Q: What is the target, and where does the binder sit?

A: The target is tropinesterase, or possibly one domain of it. The binder, a 119-residue nanobody, is modelled against a patch of loops and helices that mixes hydrophobic and charged side chains. Nothing here is assayed: all structures and effects on binding are a model's predictions.

Q: The target sequence is: MPTPMIHFMREFFMVGGRKLSYLDFGGPGEPLLALHGHYNEASAFAPLAGALAPRWRVIALDQRGHGESDRAPGYERDDYVADVLALHRHLGVGPVPVLGHSLGGVNAYQFAARHPDEVSGLIVEDIGAVVDCDWSFTTRLPRTAPSRGALSRALGAAAPYLECSFRQSDRGWGFSFGIEDTVASQKALCGDHWDDWTALSCPALLVRGTRSDELTAGHARDMVARGGRRTRLVELPAGHVVHHDAPERFAAEVMAFLSGP

The starting nanobody is: EVQLVESGGGLVQPGGSLRLSCAASGFIFSWRSMSWVRQAPGKGLEWIGRIDSEGTTDYNPSLKSLVTISRDNSKNTLYLQMNSLRAEDTATYYCAREYEIFGRTFDIWGQGTTVTVSS

Computed backbone of the complex, before any changes:
């Protein structure tokens, strides 16, 4: 069978004079908020949205400076958490599950820690309670290329993970995000976030890619131990972007978590 | 400041053995997969092998019988043991930190240490 067509509606809302975009994948199911990582965008969750339908209605945010959302002067921890809260308020929903990958994972558990009445369950994809990865090396990425193919070739093995963010302009092919903005964003993300992690009161699923260095097996076990009985760990044969590398198994584990007591 | 500093290179006779070291600083060494890569004079880069955060190794099949990669996380040090060295093993040897967020790549490299295998 061919890949199912995944329908969505792009919607917008205002946060402090800035326009943010999200994708509503629709359907009759209960809402679930999805937060992407750096260099990605809401559309990366389309396969997950298809797999969770019709029981869950995925609503995926284009976070500040990504996808179709406006860039911002700041990319601090409080900025990202405020954006998630603003989306939650805009939707007018009750407590919902929140899923986040990497940057989005920290945003998700910080949101859940600071606004526990708004989050019914948490899924954290391949990021730890301590983040130790400076992204200054990414300034070596090409800003533009004369064609989509040339951009893809210049990125090599990275290209499949960034293709959702490719954009055409009068100057050729480039990205929907700003590289310097993401370096600043990652710098602010680095550090110890144990206080937020240990403050969680909702059920949590931690998903680790077994080939990833972004969340080691040891650190993942520490997060489970400190998260208590409500925290579960699943390890999948994937790199950092588990939902890209193992999409069917990722979706199955998410569905199983959401279906539990 | 993230740094990788290789040492232990030098002149060695054919058939000899040599152990290279890579001292790491400025990051959580025990969390990162690391690689050794070499470049012979006038040639491109050749990947030698890697070791992950759990100590699991993977080697270039053409070099597998000649090399052993190990790490000592308490000393933030990566090692490359080379045996039965040949003239064709003359190269600059680099350690590199792996970055597996968008496919495998190397984000930080050392300056390299030169090994010369000569009679």
């Amino acid at each position: 069978m061919p890949t199912p067509m995944i329908h969505f509606m792009r919607e917008f809302f205002m946060v402090g004079g800035r326009k943010l975009s999200y994708l509503d994948f629709g359907g009759p199911g209960e809402p679930l908020l999805a937060l992407h990582g750096h260099y990605n965008e809401a559309s990366a969750f389309a396969p997950l949205a298809g797999a969770l339908a019709p029981r869950w209605r995925v609503i995926a945010l284009d976070q500040r400076g990504h996808g179709e959302s406006d860039r911002a002067p700041g990319y601090e921890r409080d900025d990202y958490v405020a954006d998630v809260l603003a989306l939650h308020r805009h939707l007018g929903v009750g407590p919902v599950p929140v899923l986040g990958h990497s940057l989005g994972g920290v945003n998700a558990y910080q949101f859940a820690a600071r606004h526990p009445d708004e989050v019914s369950g948490l899924i954290v994809e391949d990021i730890g309670a301590v983040v130790d990865c400076d992204w200054s090396f990414t300034t070596r990425l090409p800003r533009t290329a004369p064609s989509r193919g040339a951009l893809s070739r210049a990125l090599g093995a990275a290209a499949p993970y960034l293709e959702c963010s490719f954009r055409q302009s009068d100057r050729g092919w480039g990205f929907s995000f700003g590289i310097e903005d993401t370096v600043a964003s990652q710098k602010a993300l680095c550090g110890d976030h144990w206080d937020d992690w240990t403050a969680l009161s909702c059920p949590a699923l931690l998903v680790r890619g077994t080939r990833s260095d972004e969340l080691t097996a040891g650190h993942a076990r520490d997060m489970v131990a400190r998260g208590g009985r409500r925290t579960r760990l699943v390890e999948l044969p994937a790199g950092h972007v588990v939902h890209h590398d193992a999409p069917e198994r990722f979706a199955a584990e998410v569905m199983a978590f959401l279906s539990g007591p | 400041e993230v740094q990788l500093v290789e040492s232990g290179g030098g002149l060695v006779q054919p058939g000899g053995s040599l152990r290279l070291s890579c001292a790491a600083s400025g990051f959580i060494f025990s969390w990162r997969s690391m690689s050794w890569v070499r470049q012979a004079p006038g040639k491109g880069l050749e990947w030698i092998g890697r070791i992950d955060s759990e100590g699991t190794t993977d080697y270039n099949p053409s070099l597998k019988s000649l090399v052993t990669i190990s790490r000592d996380n308490s000393k933030n040090t990566l090692y490359l043991q080379m045996n039965s060295l040949r003239a064709e093993d003359t190269a600059t040897y680099y350690c590199a930190r792996e970055y597996e967020i968008f496919g495998r790549t190397f984000d930080i490299w050392g300056q390299g240490t030169t090994v010369t295998v000569s009679s």

How do they meet?

A: In the binder's CDR1, Ile28 and Ser33 hydrogen-bond to target Asp132 and Asp213, respectively. In CDR3, Tyr99, Ile101 and Phe102 gather around target Trp135. Numbering is sequential along each chain and follows no antibody scheme.

Q: What does the first step, p.Trp31Phe + p.Glu100Thr in the binder, do?

A: It is predicted to boost binding and becomes the running best. Phe31 keeps tryptophan's packing against target Val130 and His219, though here not Thr216. Glu100 lies against target Gly239 and hydrogen-bonds to the His240 backbone, but sits near negative Asp245; Thr100 bonds to the Asp213 backbone instead. Relief of repulsion may help, although binder Glu98 now approaches Asp213. Neither replacement can be credited alone.

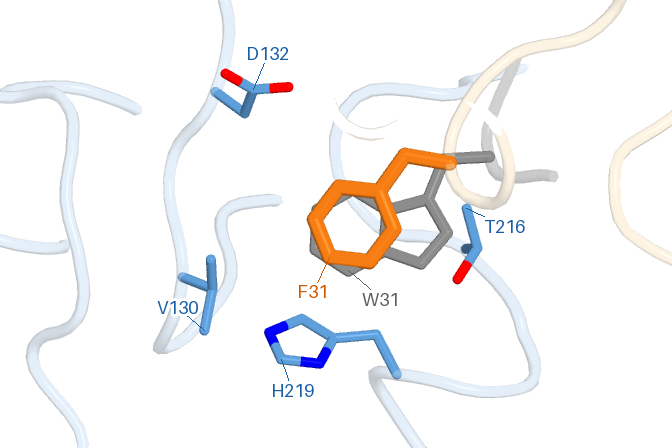
Binder p.Trp31Phe, old side chain gray and new orange, with target Val130, Asp132, Thr216 and His219 in blue. Only one of the repeated predictions is pictured each time, with dashes for its possible hydrogen bonds; a bond that most other predictions lack is treated as absent in the text.

Q: What about p.Phe27Asn, in CDR1?

A: It is computed to be strongly unfavorable. Phe27 only grazes target Asp132, yet the variant has no reliable placement on the target. That contact explains little; perhaps the ring supports the loop's shape.

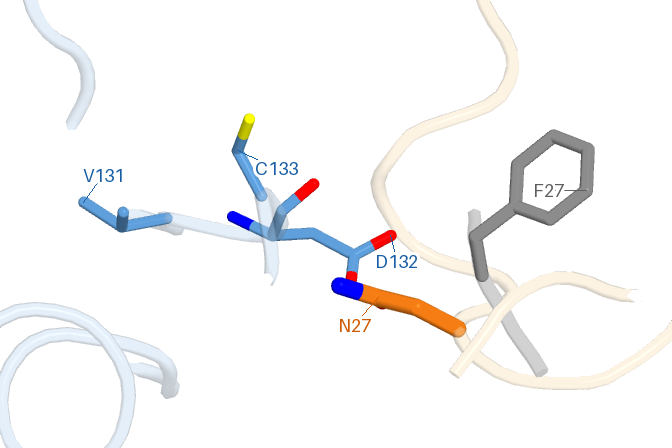
Binder p.Phe27Asn, laid onto the earlier pose, near target Val131, Asp132 and Cys133.

Q: And p.Arg32Leu + p.Glu54Val?

A: The pair is predicted to diminish binding greatly. Binder Arg32 brushes target Asp132, Cys133 and Asp213, while Glu54, in CDR2, forms a salt bridge with target Arg221 and a hydrogen bond to the Gly218 backbone. Valine's side chain can do neither, but the variant's pose is uncertain and either replacement could be responsible.

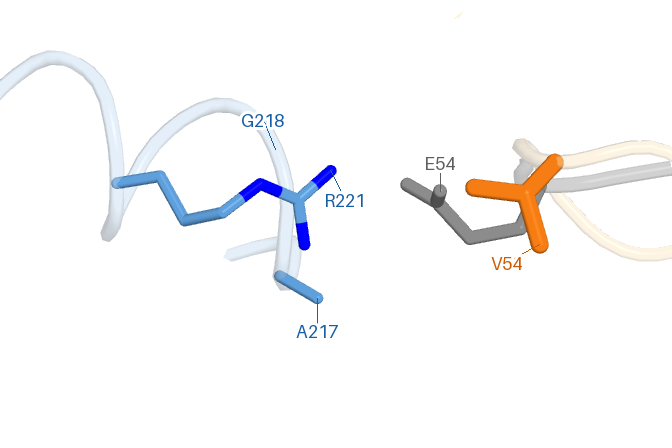
Binder p.Glu54Val, overlaid on the earlier pose, with target Ala217, Gly218 and Arg221.

Q: How does p.Phe27Arg fare?

A: It is computed to be highly unfavorable. Arginine could in principle pair with target Asp132, which Phe27 skims, but no dependable complex emerges. With asparagine also costly, this position may need a hydrophobic or aromatic residue.

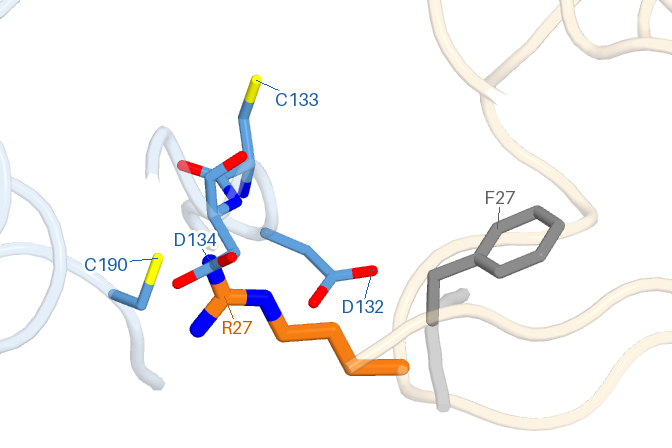
Binder p.Phe27Arg, laid onto the earlier pose, near target Asp132, Cys133, Asp134 and Cys190.

Q: What happens with p.Phe102Val, in CDR3?

A: This replacement is predicted to diminish binding sharply. Phe102 nestles among target Tyr39, Ala158, Tyr161, Leu162 and Val241, and with valine the binder cannot be placed with confidence. Valine is also hydrophobic, but probably too short to fill that pocket.

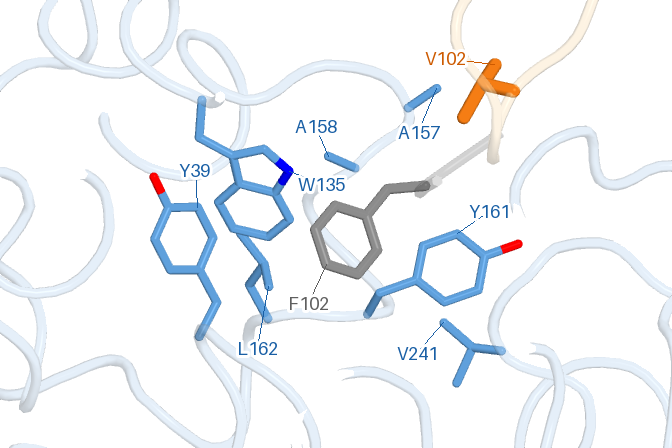
Binder p.Phe102Val, overlaid on the earlier pose, among target Tyr39, Trp135, Ala158, Tyr161, Leu162 and Val241.

Q: And p.Phe106Leu, in the same loop?

A: It is computed to be favorable and joins the running best. Neither side chain keeps steady contact with the target. Elsewhere, binder Arg32 gains a salt bridge with target Glu214, so the benefit may be indirect, through how the loops settle.

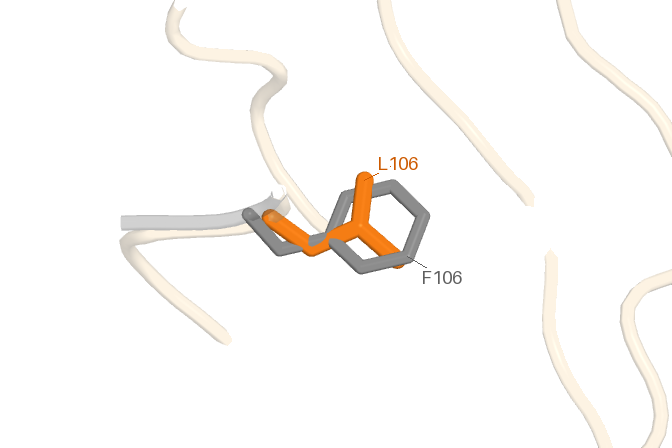
Binder p.Phe106Leu, with no target residue close enough to draw.

Q: What does p.Glu54Trp do?

A: It is predicted to diminish binding greatly. Tryptophan still rests against target Ala217, but the Gly218 hydrogen bond and Arg221 salt bridge disappear. Binder Phe31 also loses target Thr216, which it touches in the running best. Bulk seems a poor substitute for a well-placed negative charge.

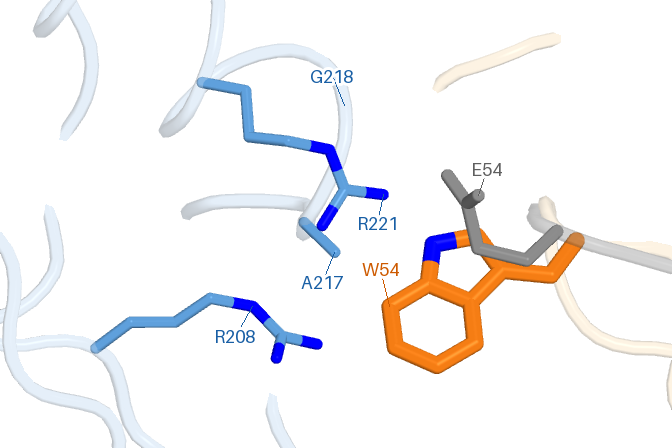
Binder p.Glu54Trp with target Arg208, Ala217, Gly218 and Arg221.

Q: How about p.Tyr99Asn, in CDR3?

A: This step is predicted to boost binding and is carried forward. In the running best, Tyr99 packs against target Phe137; the smaller, polar asparagine hardly reaches it. The bridge from binder Arg32 to target Glu214 also goes. These losses do not explain the gain, but suggest that neither contact is essential.

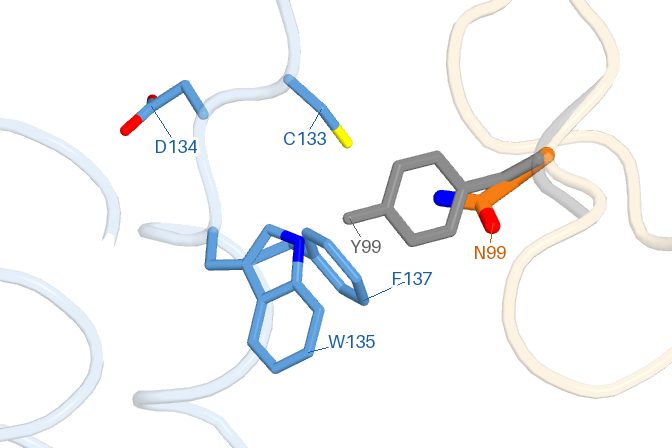
Binder p.Tyr99Asn with target Cys133, Asp134, Trp135 and Phe137.

Q: And p.Phe31Met?

A: It is computed to be unfavorable, so Phe31 stays. Methionine retains target Val130 and His219 but lets go of Thr216. A rigid, flat ring may cover this surface better than a flexible chain.

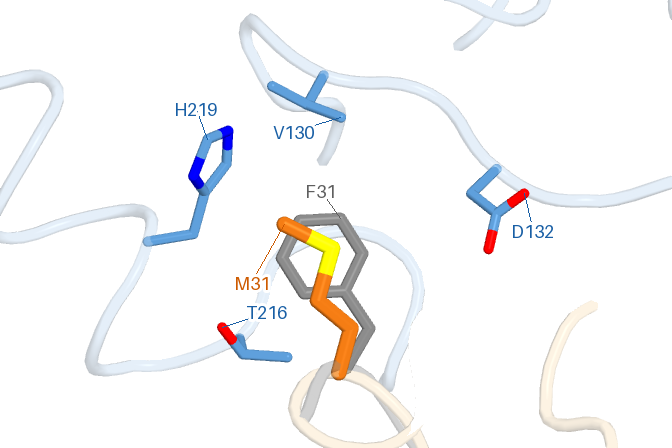
Binder p.Phe31Met with target Val130, Asp132, Thr216 and His219.

Q: What comes of p.Ile28Leu + p.Gly103His?

A: Together they are computed to be strongly unfavorable. Binder Ile28 packs against target Asp132 and bonds to it through the backbone, while Gly103 lightly touches target Tyr161. The variant has no trustworthy pose. Altered branching in CDR1 or added bulk in CDR3 could matter; this step cannot separate them.

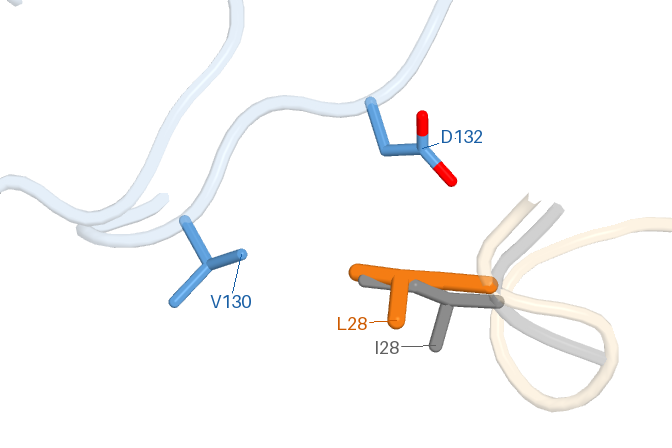
Binder p.Ile28Leu with target Val130 and Asp132.

Q: What about p.Ser33Tyr?

A: It is predicted to diminish binding severely. The backbone hydrogen bond to target Asp213 survives, but serine's side-chain bond goes. Tyrosine instead lies against target Arg211 and Asp213 and bonds to the Thr210 backbone, while binder Arg32 and Thr100 gain interactions with Asp213. The additions apparently cannot replace a small, closely fitting hydroxyl.

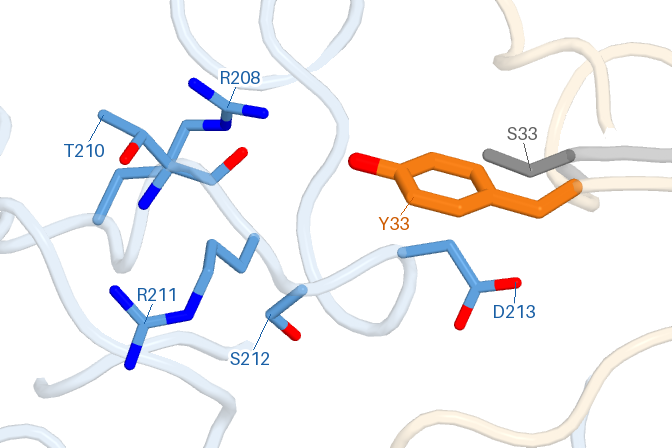
Binder p.Ser33Tyr with target Thr210, Arg211, Ser212 and Asp213.

Q: And p.Ser33Asp?

A: It is computed to be highly unfavorable. Aspartate keeps the backbone bond but swaps serine's hydrogen-bond donor for a negative charge beside target Asp213, probably causing repulsion. Binder Ile101 also loses target Cys133 and Trp135. New salt bridges from binder Arg32 and Arg97 to target Asp134 do not compensate.

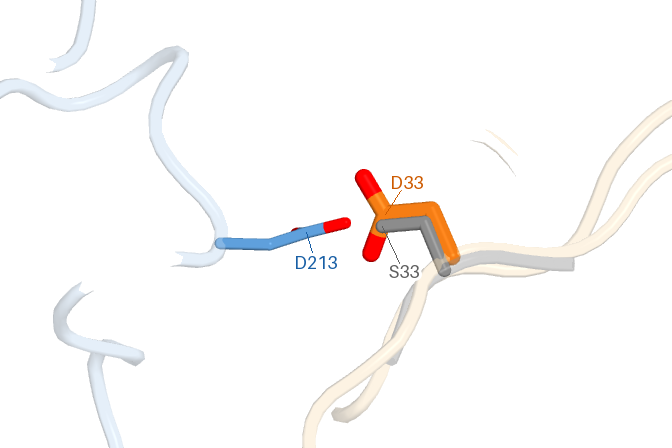
Binder p.Ser33Asp beside target Asp213.

Q: How does p.Thr100Tyr turn out?

A: It is predicted to diminish binding greatly. Tyrosine leans on target Asp213 without threonine's hydrogen bond to its backbone. Binder Ser33 loses its backbone bond to Asp213, Ile101 leaves target Glu214, and Phe102 trades target Trp135 for Phe137 and Thr138. The large ring seems to displace neighboring contacts.

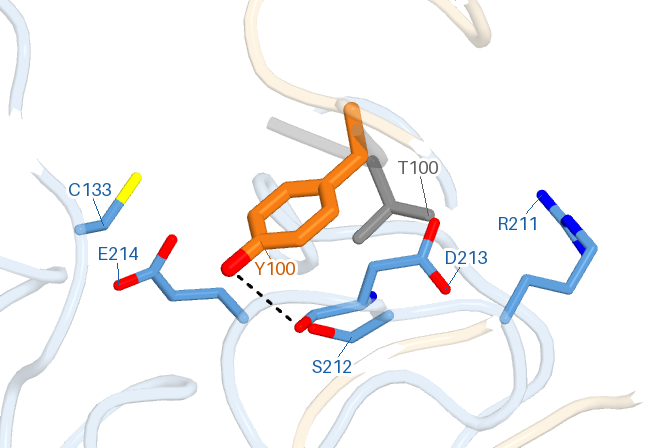
Binder p.Thr100Tyr with target Cys133, Arg211, Asp213 and Glu214.

Q: What about p.Phe27Asn + p.Ser53Thr?

A: The combination is computed to be strongly unfavorable. Asn27 lacks phenylalanine's faint contact with target Asp132, and Thr53, in CDR2, only skims target Asp213 and Thr216, whereas serine packs against Thr216. Binder Ile28 loses its hold on Asp132, and Phe31 loses target Val130. Since p.Phe27Asn is very costly alone, it is the likelier cause.

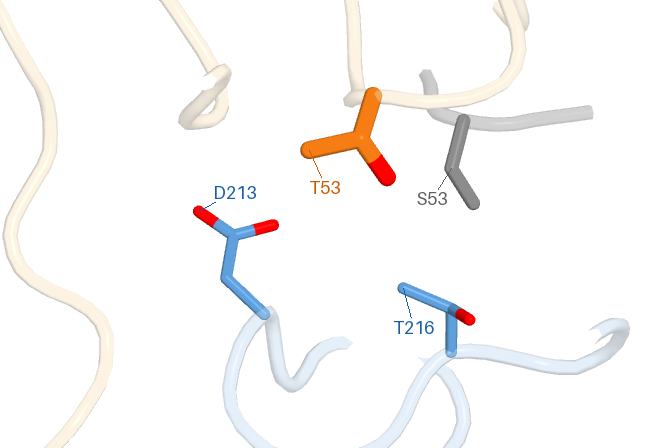
Binder p.Ser53Thr with target Asp213 and Thr216.

Q: And p.Gly103Leu?

A: It is predicted to diminish binding sharply. Glycine just reaches target Tyr161, whereas leucine packs against target Phe137 and Leu141. New hydrophobic contact does not explain a loss; the loop may need glycine's flexibility or small size, which would also fit the histidine variant.

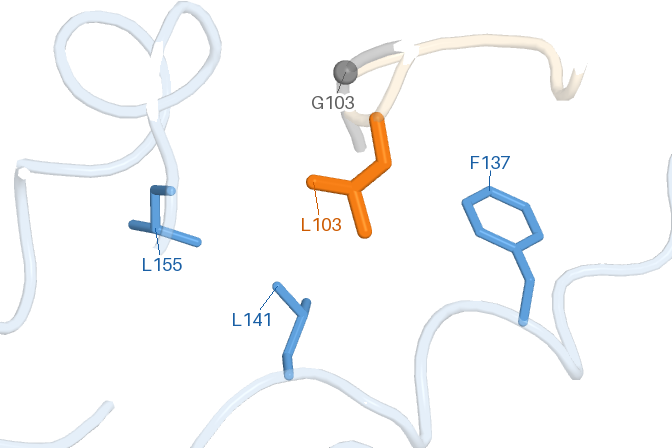
Binder p.Gly103Leu, with the old binder laid onto the new pose, near target Phe137, Leu141 and Leu155.

Q: What does p.Ser53Thr + p.Arg104Pro do?

A: It is computed to be roughly neutral, and the running best stands. Threonine packs against target Thr216 as serine does, and neither residue at binder position 104 contacts the target steadily. Binder Phe102 loses target Val241. Both replacements appear tolerated, although opposing effects could cancel.

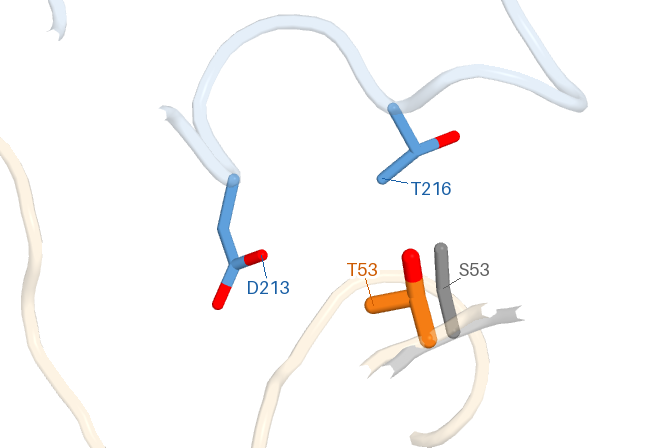
Binder p.Ser53Thr near target Asp213 and Thr216.

Q: Which design is best overall?

A: The one carrying p.Trp31Phe + p.Tyr99Asn + p.Glu100Thr + p.Phe106Leu. Together these are predicted to boost binding greatly over the start, with a confidently modelled interface. Its sequence is: EVQLVESGGGLVQPGGSLRLSCAASGFIFSFRSMSWVRQAPGKGLEWIGRIDSEGTTDYNPSLKSLVTISRDNSKNTLYLQMNSLRAEDTATYYCARENTIFGRTLDIWGQGTTVTVSS

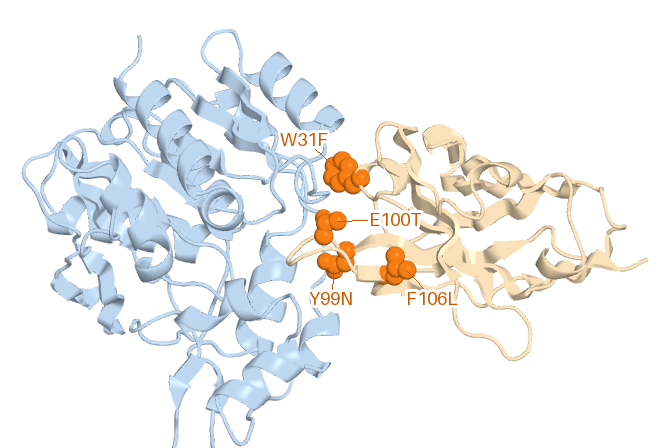
The whole final complex, target pale blue and binder pale orange, with side chains that differ from the start as orange spheres.

Q: So what does this target want from a binder?

A: The predictions favor aromatic rings at two binder positions: Phe102 in the pocket around target Tyr39, Trp135 and Leu162, and Phe31 over target Val130, Thr216 and His219. Binder Ile28 and Ile101 add packing against target Asp132 and Trp135, respectively, though neither is varied alone.

They also favor small hydroxyl side chains, binder Ser33 and Thr100, at target Asp213, and a negative Glu54 opposite target Arg221. Where the binder makes little direct contact, they favor keeping Phe27 and Gly103 and using the smaller Asn99 and Leu106. They argue against bulk at binder positions 33, 54, 100 and 103, a negative charge at 33, a polar residue at 27 and a short side chain at 102. Extra contacts alone do not signal stronger predicted binding.